Minibinder design against Trypanosoma poly(A)-binding protein

Target sequence, which may be one domain of the protein: GSSLASQGQNLSTVLANLTPEQQKNVLGERLYNHIVAINPAAAAKVTGMLLEMDNGEILNLLDTPGLLDAKVQEALEVLNRHMNV

Starting binder, 92 residues: NEEELDFEDLSPEERQKYWRGFMKLYGEYKDDFDDVFEENKDDIESEEDLLELLKDLGAEIAEKLEGDEMKNAALDDFVDVMHVKYAAILEQ

In silico complex, binder last:
Amino acid sequence: GSSLASQGQNLSTVLANLTPEQQKNVLGERLYNHIVAINPAAAAKVTGMLLEMDNGEILNLLDTPGLLDAKVQEALEVLNRHMNV
Amino acid sequence: NEEELDFEDLSPEERQKYWRGFMKLYGEYKDDFDDVFEENKDDIESEEDLLELLKDLGAEIAEKLEGDEMKNAALDDFVDVMHVKYAAILEQ
């Protein structure tokens, strides 16, 4: 409904009636928008890696910016370990 | 840096288009990649074997993209994500 947009506690409310696949799309967009501002070149890869977590865990990261940033750095380290760059 | 400069040249609208292209590939192909990985994982003896498997899967998809540079870049990113996922599974 009209509350899809963005009230504070409300991302969990927005997701409540969505399928897990629909939740992944919403969560992926939010993660990508955050990460692309930090590291545009790696943003899609890092977001894709983070989408493998439970949706509840992703929601927690989005509500906790310091925790999200730490997770992004972990993902970048994992990418560096496996990518030949 | 080559990759960093490419994305720095994209508008916000182009970055969103890129992400939606990536997400479409993820939604369309993740389960197929998972199935193929599960069917073949006992035959994967090295990271080179894994990469060859994933490159073969990616090449089939790339033919459908008809040379579109942005879609091919999104496909490469998607394959990299699956590579990292499966490498981590094999290390357990």

The site lay on the target's helices. It combined small or nonpolar residues (Gly28, Tyr32, Pro40, Ala44, Gly48, Met49, Leu51) with charged ones (Glu29, Lys45, Glu52) and extended to His82 and Met83. The binder met it mainly through helices 1 and 3. All structures and outcomes here were computed, and none was tested experimentally.

A script chose the substitutions, which all refer to the binder. Each round was compared with the parent sequence, meaning the best design up to that point.

Round 1 made E8D in a loop, where Glu8 grazed the target's Pro40. The substitution was predicted to be harmless but brought no gain. Asp8 was just as peripheral, and the parent sequence stayed.

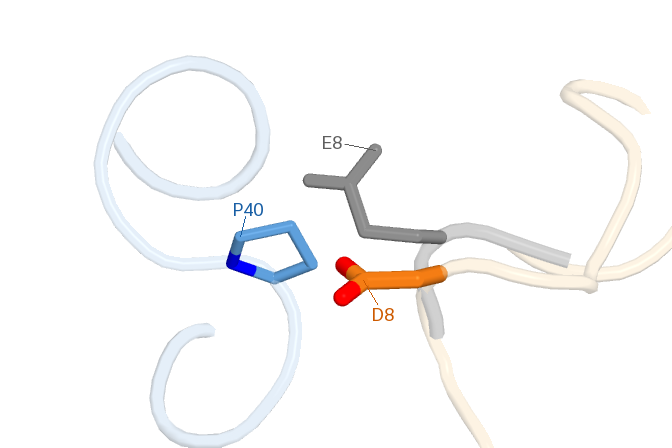
E8D beside Pro40, with the old side chain gray, the new one orange and target residues blue. Dashes in these pictures mark polar contacts in a single prediction; the text follows the consensus of the predictions, so the two can differ.

Round 2 tried Y26W in helix 1, replacing a tyrosine hydrogen-bonded to the target's Glu52. The modelled interface held level, and Tyr26 was kept. Tryptophan lay against target Gly48, Leu51 and Glu52, so added packing may have offset the lost bond.

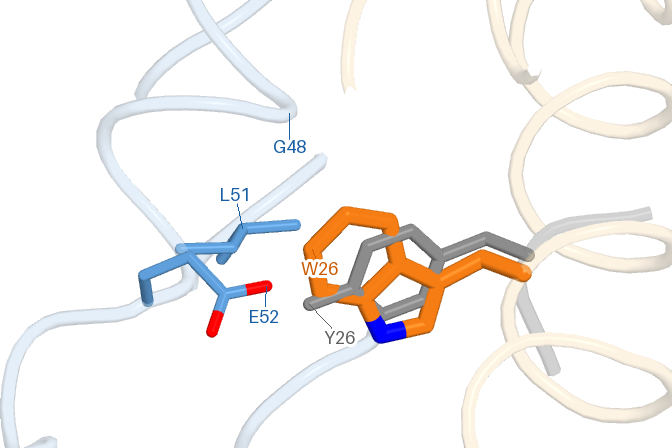
Y26W with target Gly48, Leu51 and Glu52.

In round 3, Y26R replaced the same hydrogen bond donor. The modelled interface improved, and this became the parent sequence. Arg26 formed a salt bridge with target Glu52, probably suiting that carboxylate better than either neutral ring.

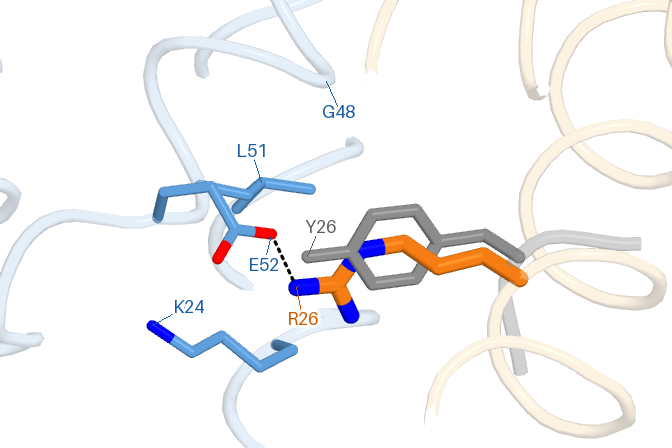
Y26R with target Lys24, Gly48, Leu51 and Glu52.

Round 4 introduced V84T in helix 3, where valine rested on the target's Met49 and His82. It was predicted to be very harmful and was discarded. The binder could no longer be placed with confidence. Threonine is about the size of valine, which suggests that its hydroxyl was unwelcome in this nonpolar contact.

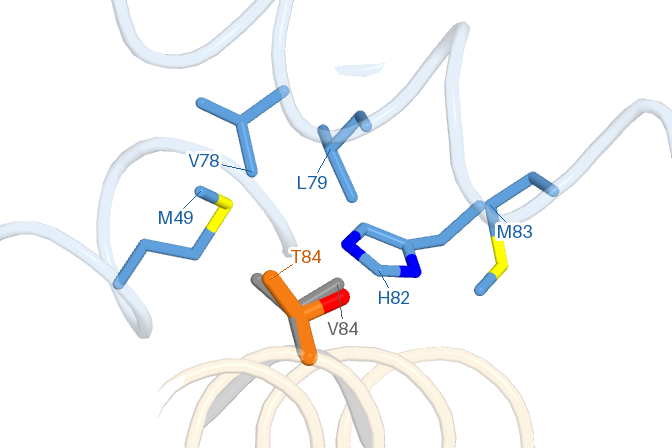
V84T laid onto the earlier pose, near target Met49, His82 and Met83.

Round 5 made F22Y at a helix 1 ring that covered the target's Gly48. The modelled interface was essentially unchanged, so Phe22 stayed. Tyrosine covered the same glycine, whose lack of a side chain presumably left room for either ring.

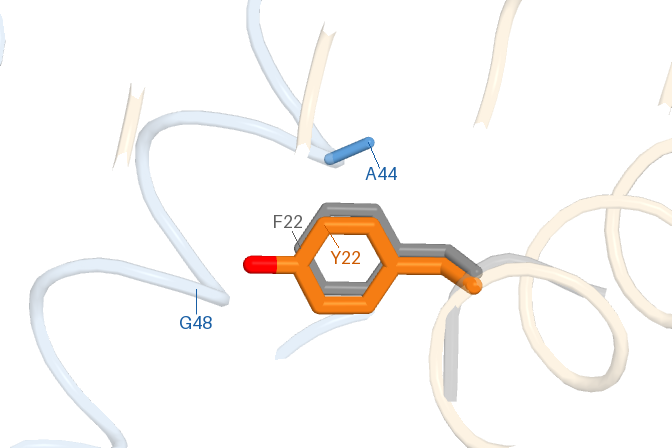
F22Y with target Ala44 and Gly48.

D77W, in round 6, replaced a helix 3 aspartate salt-bridged to the target's Lys45. The modelled interface deteriorated sharply, and the substitution was dropped. Trp77 touched target Ala44 and Lys45, while binder Phe7 left target Pro40. The lost charge pair, the extra bulk or both could explain the result.

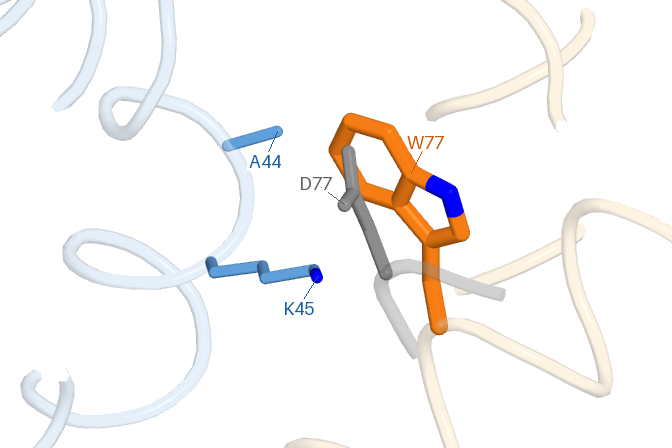
D77W with target Ala44 and Lys45.

Round 7 combined R26M and D77E, altering the salt bridge partners of target Glu52 and Lys45, respectively. The pair was predicted to be very harmful and was not kept. Met26 only brushed target Gly48 and Glu52, whereas Glu77 retained its bridge. Binder Arg15 also lost a backbone hydrogen bond to target Tyr32. The missing Glu52 bridge was a plausible cause, but the longer acid at 77 could not be ruled out.

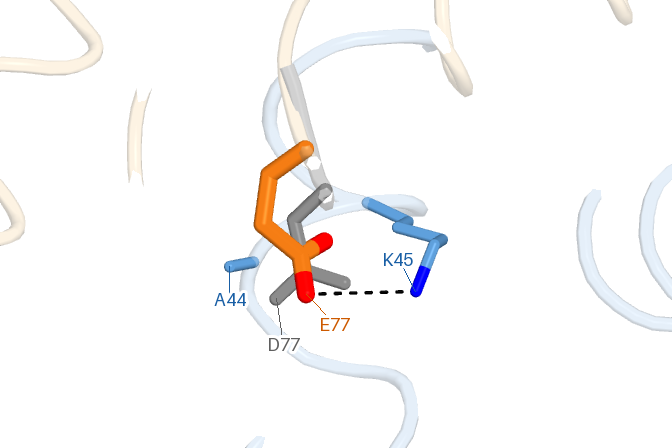
D77E with target Ala44 and Lys45.

Round 8 tested V81R, at a helix 3 valine nestled against the target's Lys45, Gly48 and Met49. A large deterioration of the modelled interface followed, and valine was retained. The binder took a different pose, with Arg81 reaching target Asp54, Gly56 and Asn60. A long cation probably could not fit the original snug space beside a lysine.

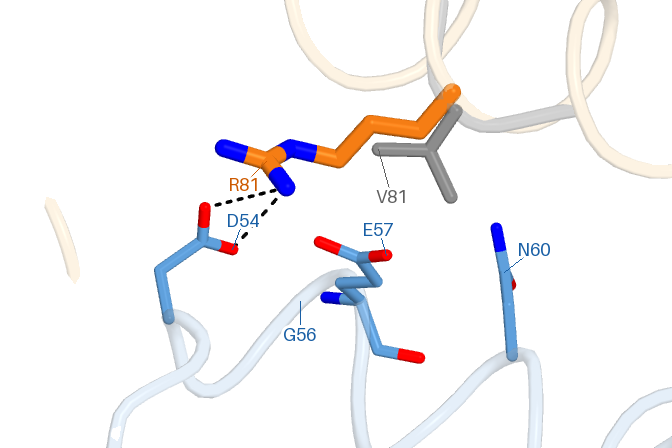
V81R with the old binder laid onto the new pose, near target Asp54, Gly56, Glu57 and Asn60.

Round 9 paired F22Q with D77N, replacing the ring over target Gly48 and an acid bridged to target Lys45. Together they were predicted to be harmful and were set aside. Gln22 hydrogen-bonded to the backbone of target Ala44 but left Gly48, and Asn77 touched Lys45 without a salt bridge. Either loss may have mattered.

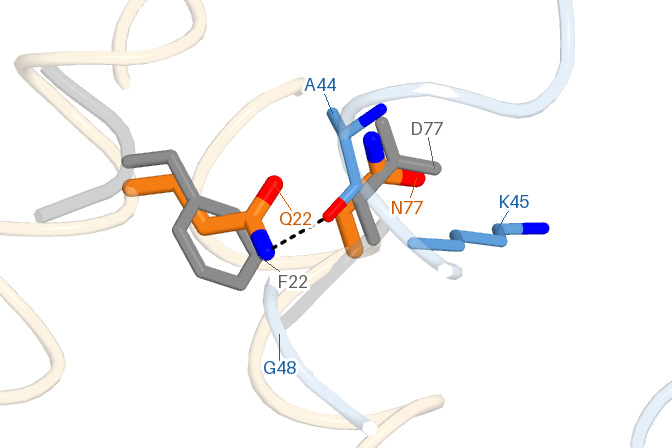
F22Q and D77N with target Ala44, Lys45 and Gly48.

Round 10 made R15L and W19F in helix 1. Arg15 had touched target Pro40 and made a backbone hydrogen bond with Tyr32, while Trp19 lay among target Gly28, Tyr32, Ala44, Thr47 and Leu51. The modelled interface improved, giving a new parent sequence. Leu15 kept the bond and leaned on target Val36. Phe19 exchanged target Leu51 for Glu29, and binder Arg26 now met Leu51. The more compact nonpolar side chains may have let the helix sit better, though neither was tested alone.

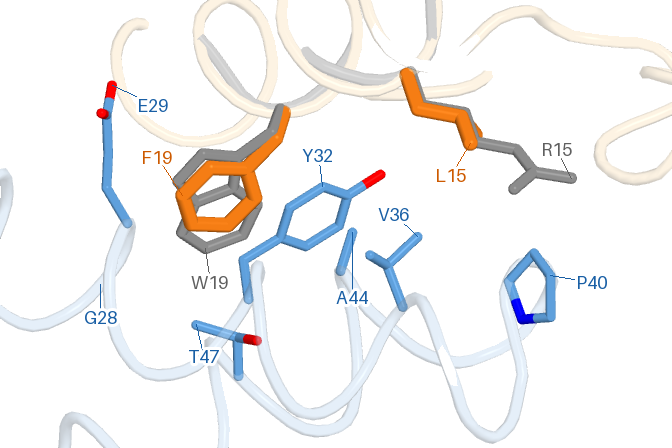
W19F and R15L with target Gly28, Glu29, Tyr32, Val36, Pro40, Ala44 and Thr47.

In round 11, F7L altered a loop residue lying on the target's Pro40 and Ala41. This was predicted to be harmless, and the parent sequence stood. Leu7 kept only Ala41, which binder Glu8 now also touched, so a large ring seemed optional at this edge.

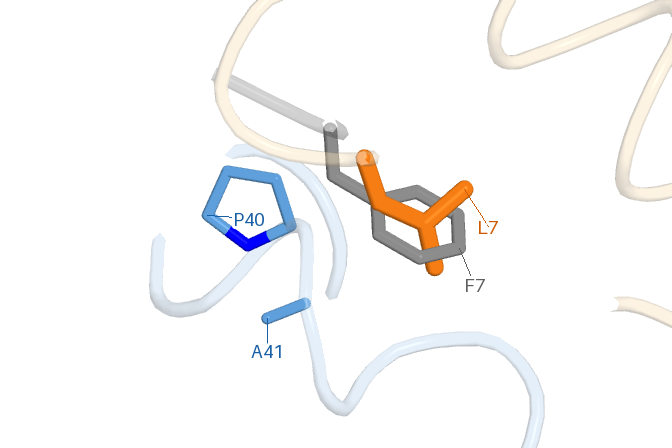
F7L with target Pro40 and Ala41.

Round 12 brought F22L and E47M together. Phe22 had spanned target Ala44 and Gly48, and Glu47, in helix 2, had hydrogen-bonded to target His82. The modelled interface deteriorated, so neither was adopted. Leu22 reached only Ala44, Met47 found no lasting partner, and binder Asp80 and His83 lost target Met83. Reduced coverage at either end could have been responsible.

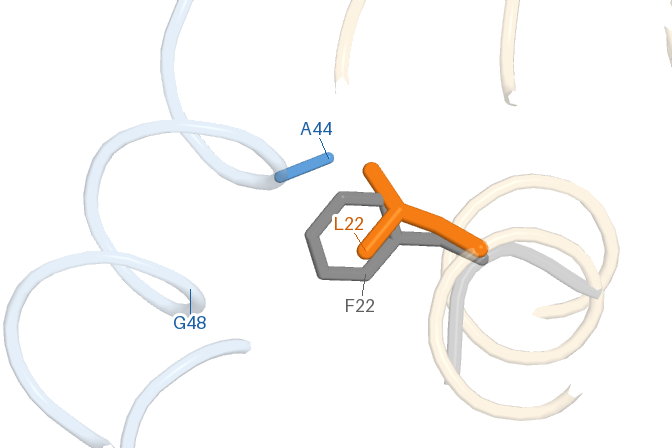
F22L with target Ala44 and Gly48.

Round 13 tried H83F, where the helix 3 histidine lay against the target's Met83. It made little difference to the modelled interface and was not carried forward. Phe83 touched target His82 as well as Met83, perhaps compensating for the loss of binder Glu47's hydrogen bond to His82.

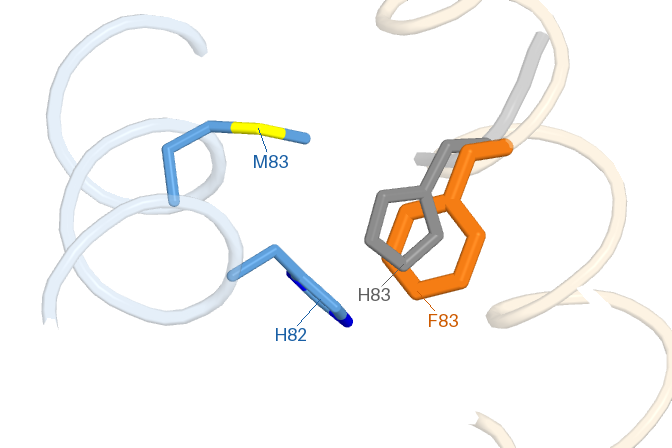
H83F with target His82 and Met83.

Round 14 joined F22T to D80K, replacing the ring over target Ala44 and Gly48 and a helix 3 acid that bridged to target Lys45 and touched Met83. The prediction was that the pair was harmful, and it was dropped. Thr22 scarcely reached Ala44. Lys80 hydrogen-bonded to the backbone of target His82 but sat against Lys45, and binder Arg26 came near target Lys24. Lost packing and like-charge repulsion were both plausible causes.

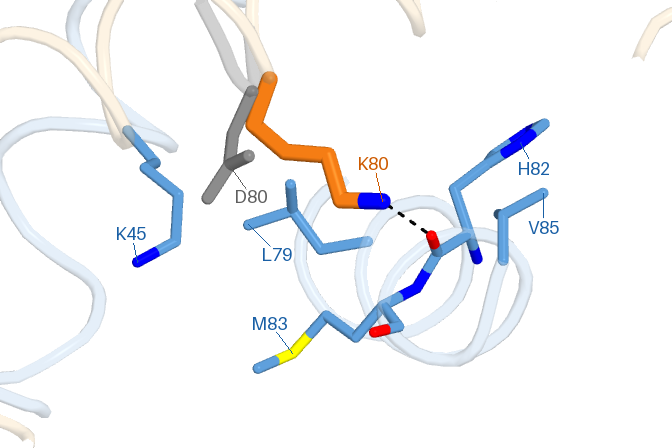
D80K with target Lys45, Leu79, His82 and Met83.

Round 15 made D80N alone, at the same acid contacting target Lys45 and Met83. It was predicted to be harmless, with no gain to justify keeping it. Asn80 still touched Lys45 but lost the salt bridge and Met83, implying that this charge pair was dispensable.

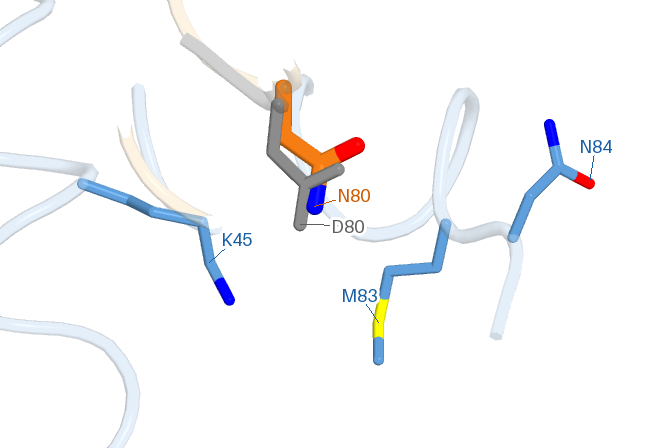
D80N with target Lys45, Met83 and Asn84.

Round 16 combined Y18V and D80W. Tyr18, in helix 1, had rested on target Ala44, and Asp80 had paired with target Lys45. The modelled interface deteriorated, leaving the parent sequence in place. Val18 made no steady contact, Trp80 lay against target Lys45 and Leu79, and binder residues 15, 16 and 22 each lost a contact. The smaller residue at 18 or the bulk at 80 may have unseated helix 1.

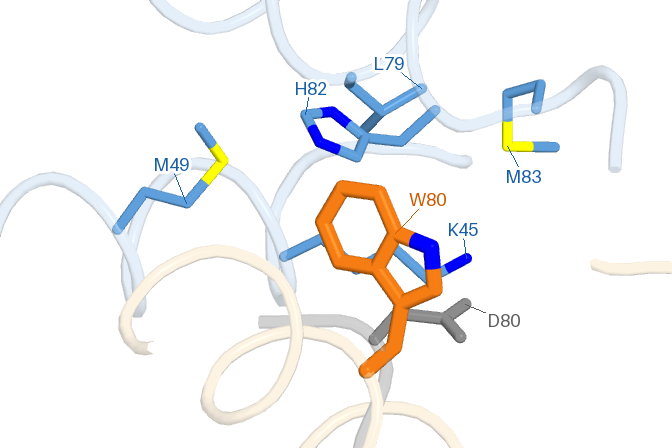
D80W with target Lys45, Met49, Leu79, His82 and Met83.

In round 17, E3D altered a loop residue with no regular target contact, and R20K replaced a helix 1 arginine bridged to target Glu29. The modelled interface stayed about the same, and neither was kept. Both new residues lacked a steady partner, so that bridge apparently contributed little.

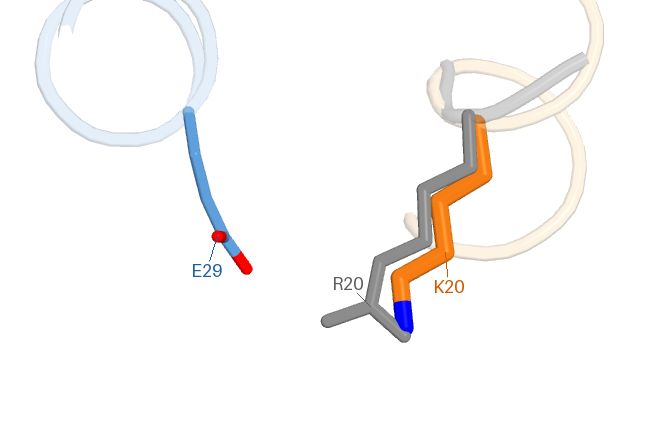
R20K with target Glu29.

Round 18 paired F22L, at the ring over target Ala44 and Gly48, with E91L, at a helix 3 residue that grazed target His82. This combination was predicted to be harmful and was discarded. Leu22 again lost Gly48, and Leu91 made no lasting contact. Position 22 was the likelier cause, given how marginal Glu91 had been, but it was not isolated.

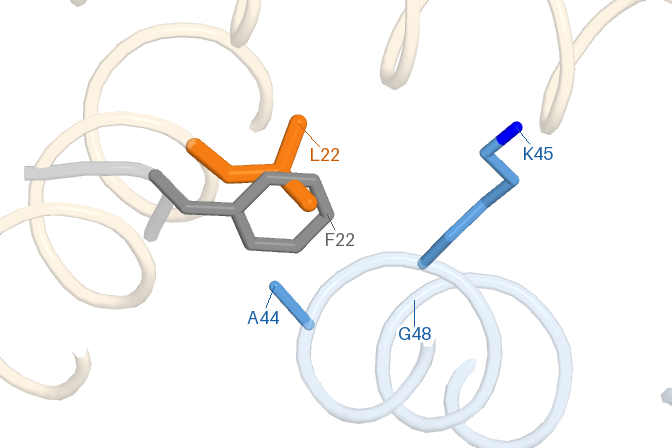
F22L with target Ala44, Lys45 and Gly48.

Round 19 made E8D and E91D, at acids that touched target Pro40 and skimmed target His82, respectively. Shortening both was predicted to be harmless, and the parent sequence was retained. Asp8 just reached Pro40 and Asp91 had no steady contact, consistent with minor roles for both positions.

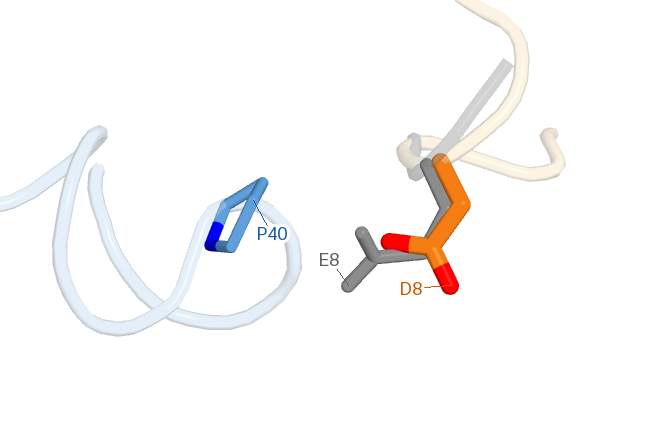
E8D with target Pro40.

The best design was that of round 10, carrying R15L, W19F and Y26R. Its interface was modelled with confidence and improved on the starting one.

Final sequence: NEEELDFEDLSPEELQKYFRGFMKLRGEYKDDFDDVFEENKDDIESEEDLLELLKDLGAEIAEKLEGDEMKNAALDDFVDVMHVKYAAILEQ

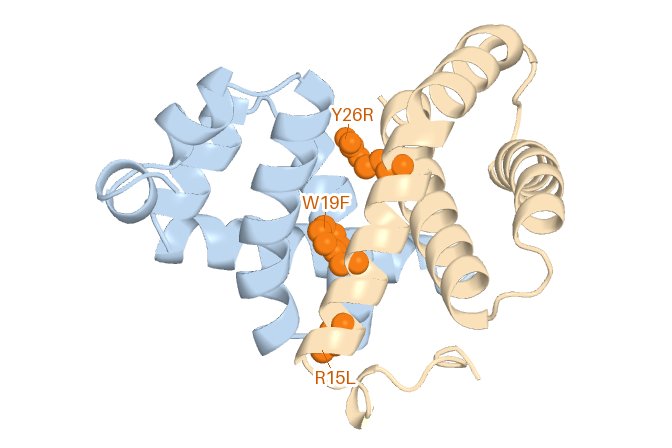
The final complex, with the target pale blue, the binder pale orange and side chains that differ from the start as orange spheres.

The predictions favored a nonpolar core flanked by selected charge pairs. On binder helix 1, that meant Leu15 and Phe19 together near target Tyr32, arginine at 26 facing target Glu52, and an aromatic ring at 22 over target Gly48. Every variant lacking that ring fared worse, although each carried a second substitution. On helix 3, they favored small nonpolar valines at 81 and 84 against the target's Met49 region, and aspartate at 77 facing target Lys45.

Binder positions 7, 8, 20, 83 and 91 tolerated conservative replacements, and 80 accepted asparagine. The clearest things to avoid, as modelled, were a long cation at 81, a hydroxyl at 84 and a bulky uncharged ring at 77.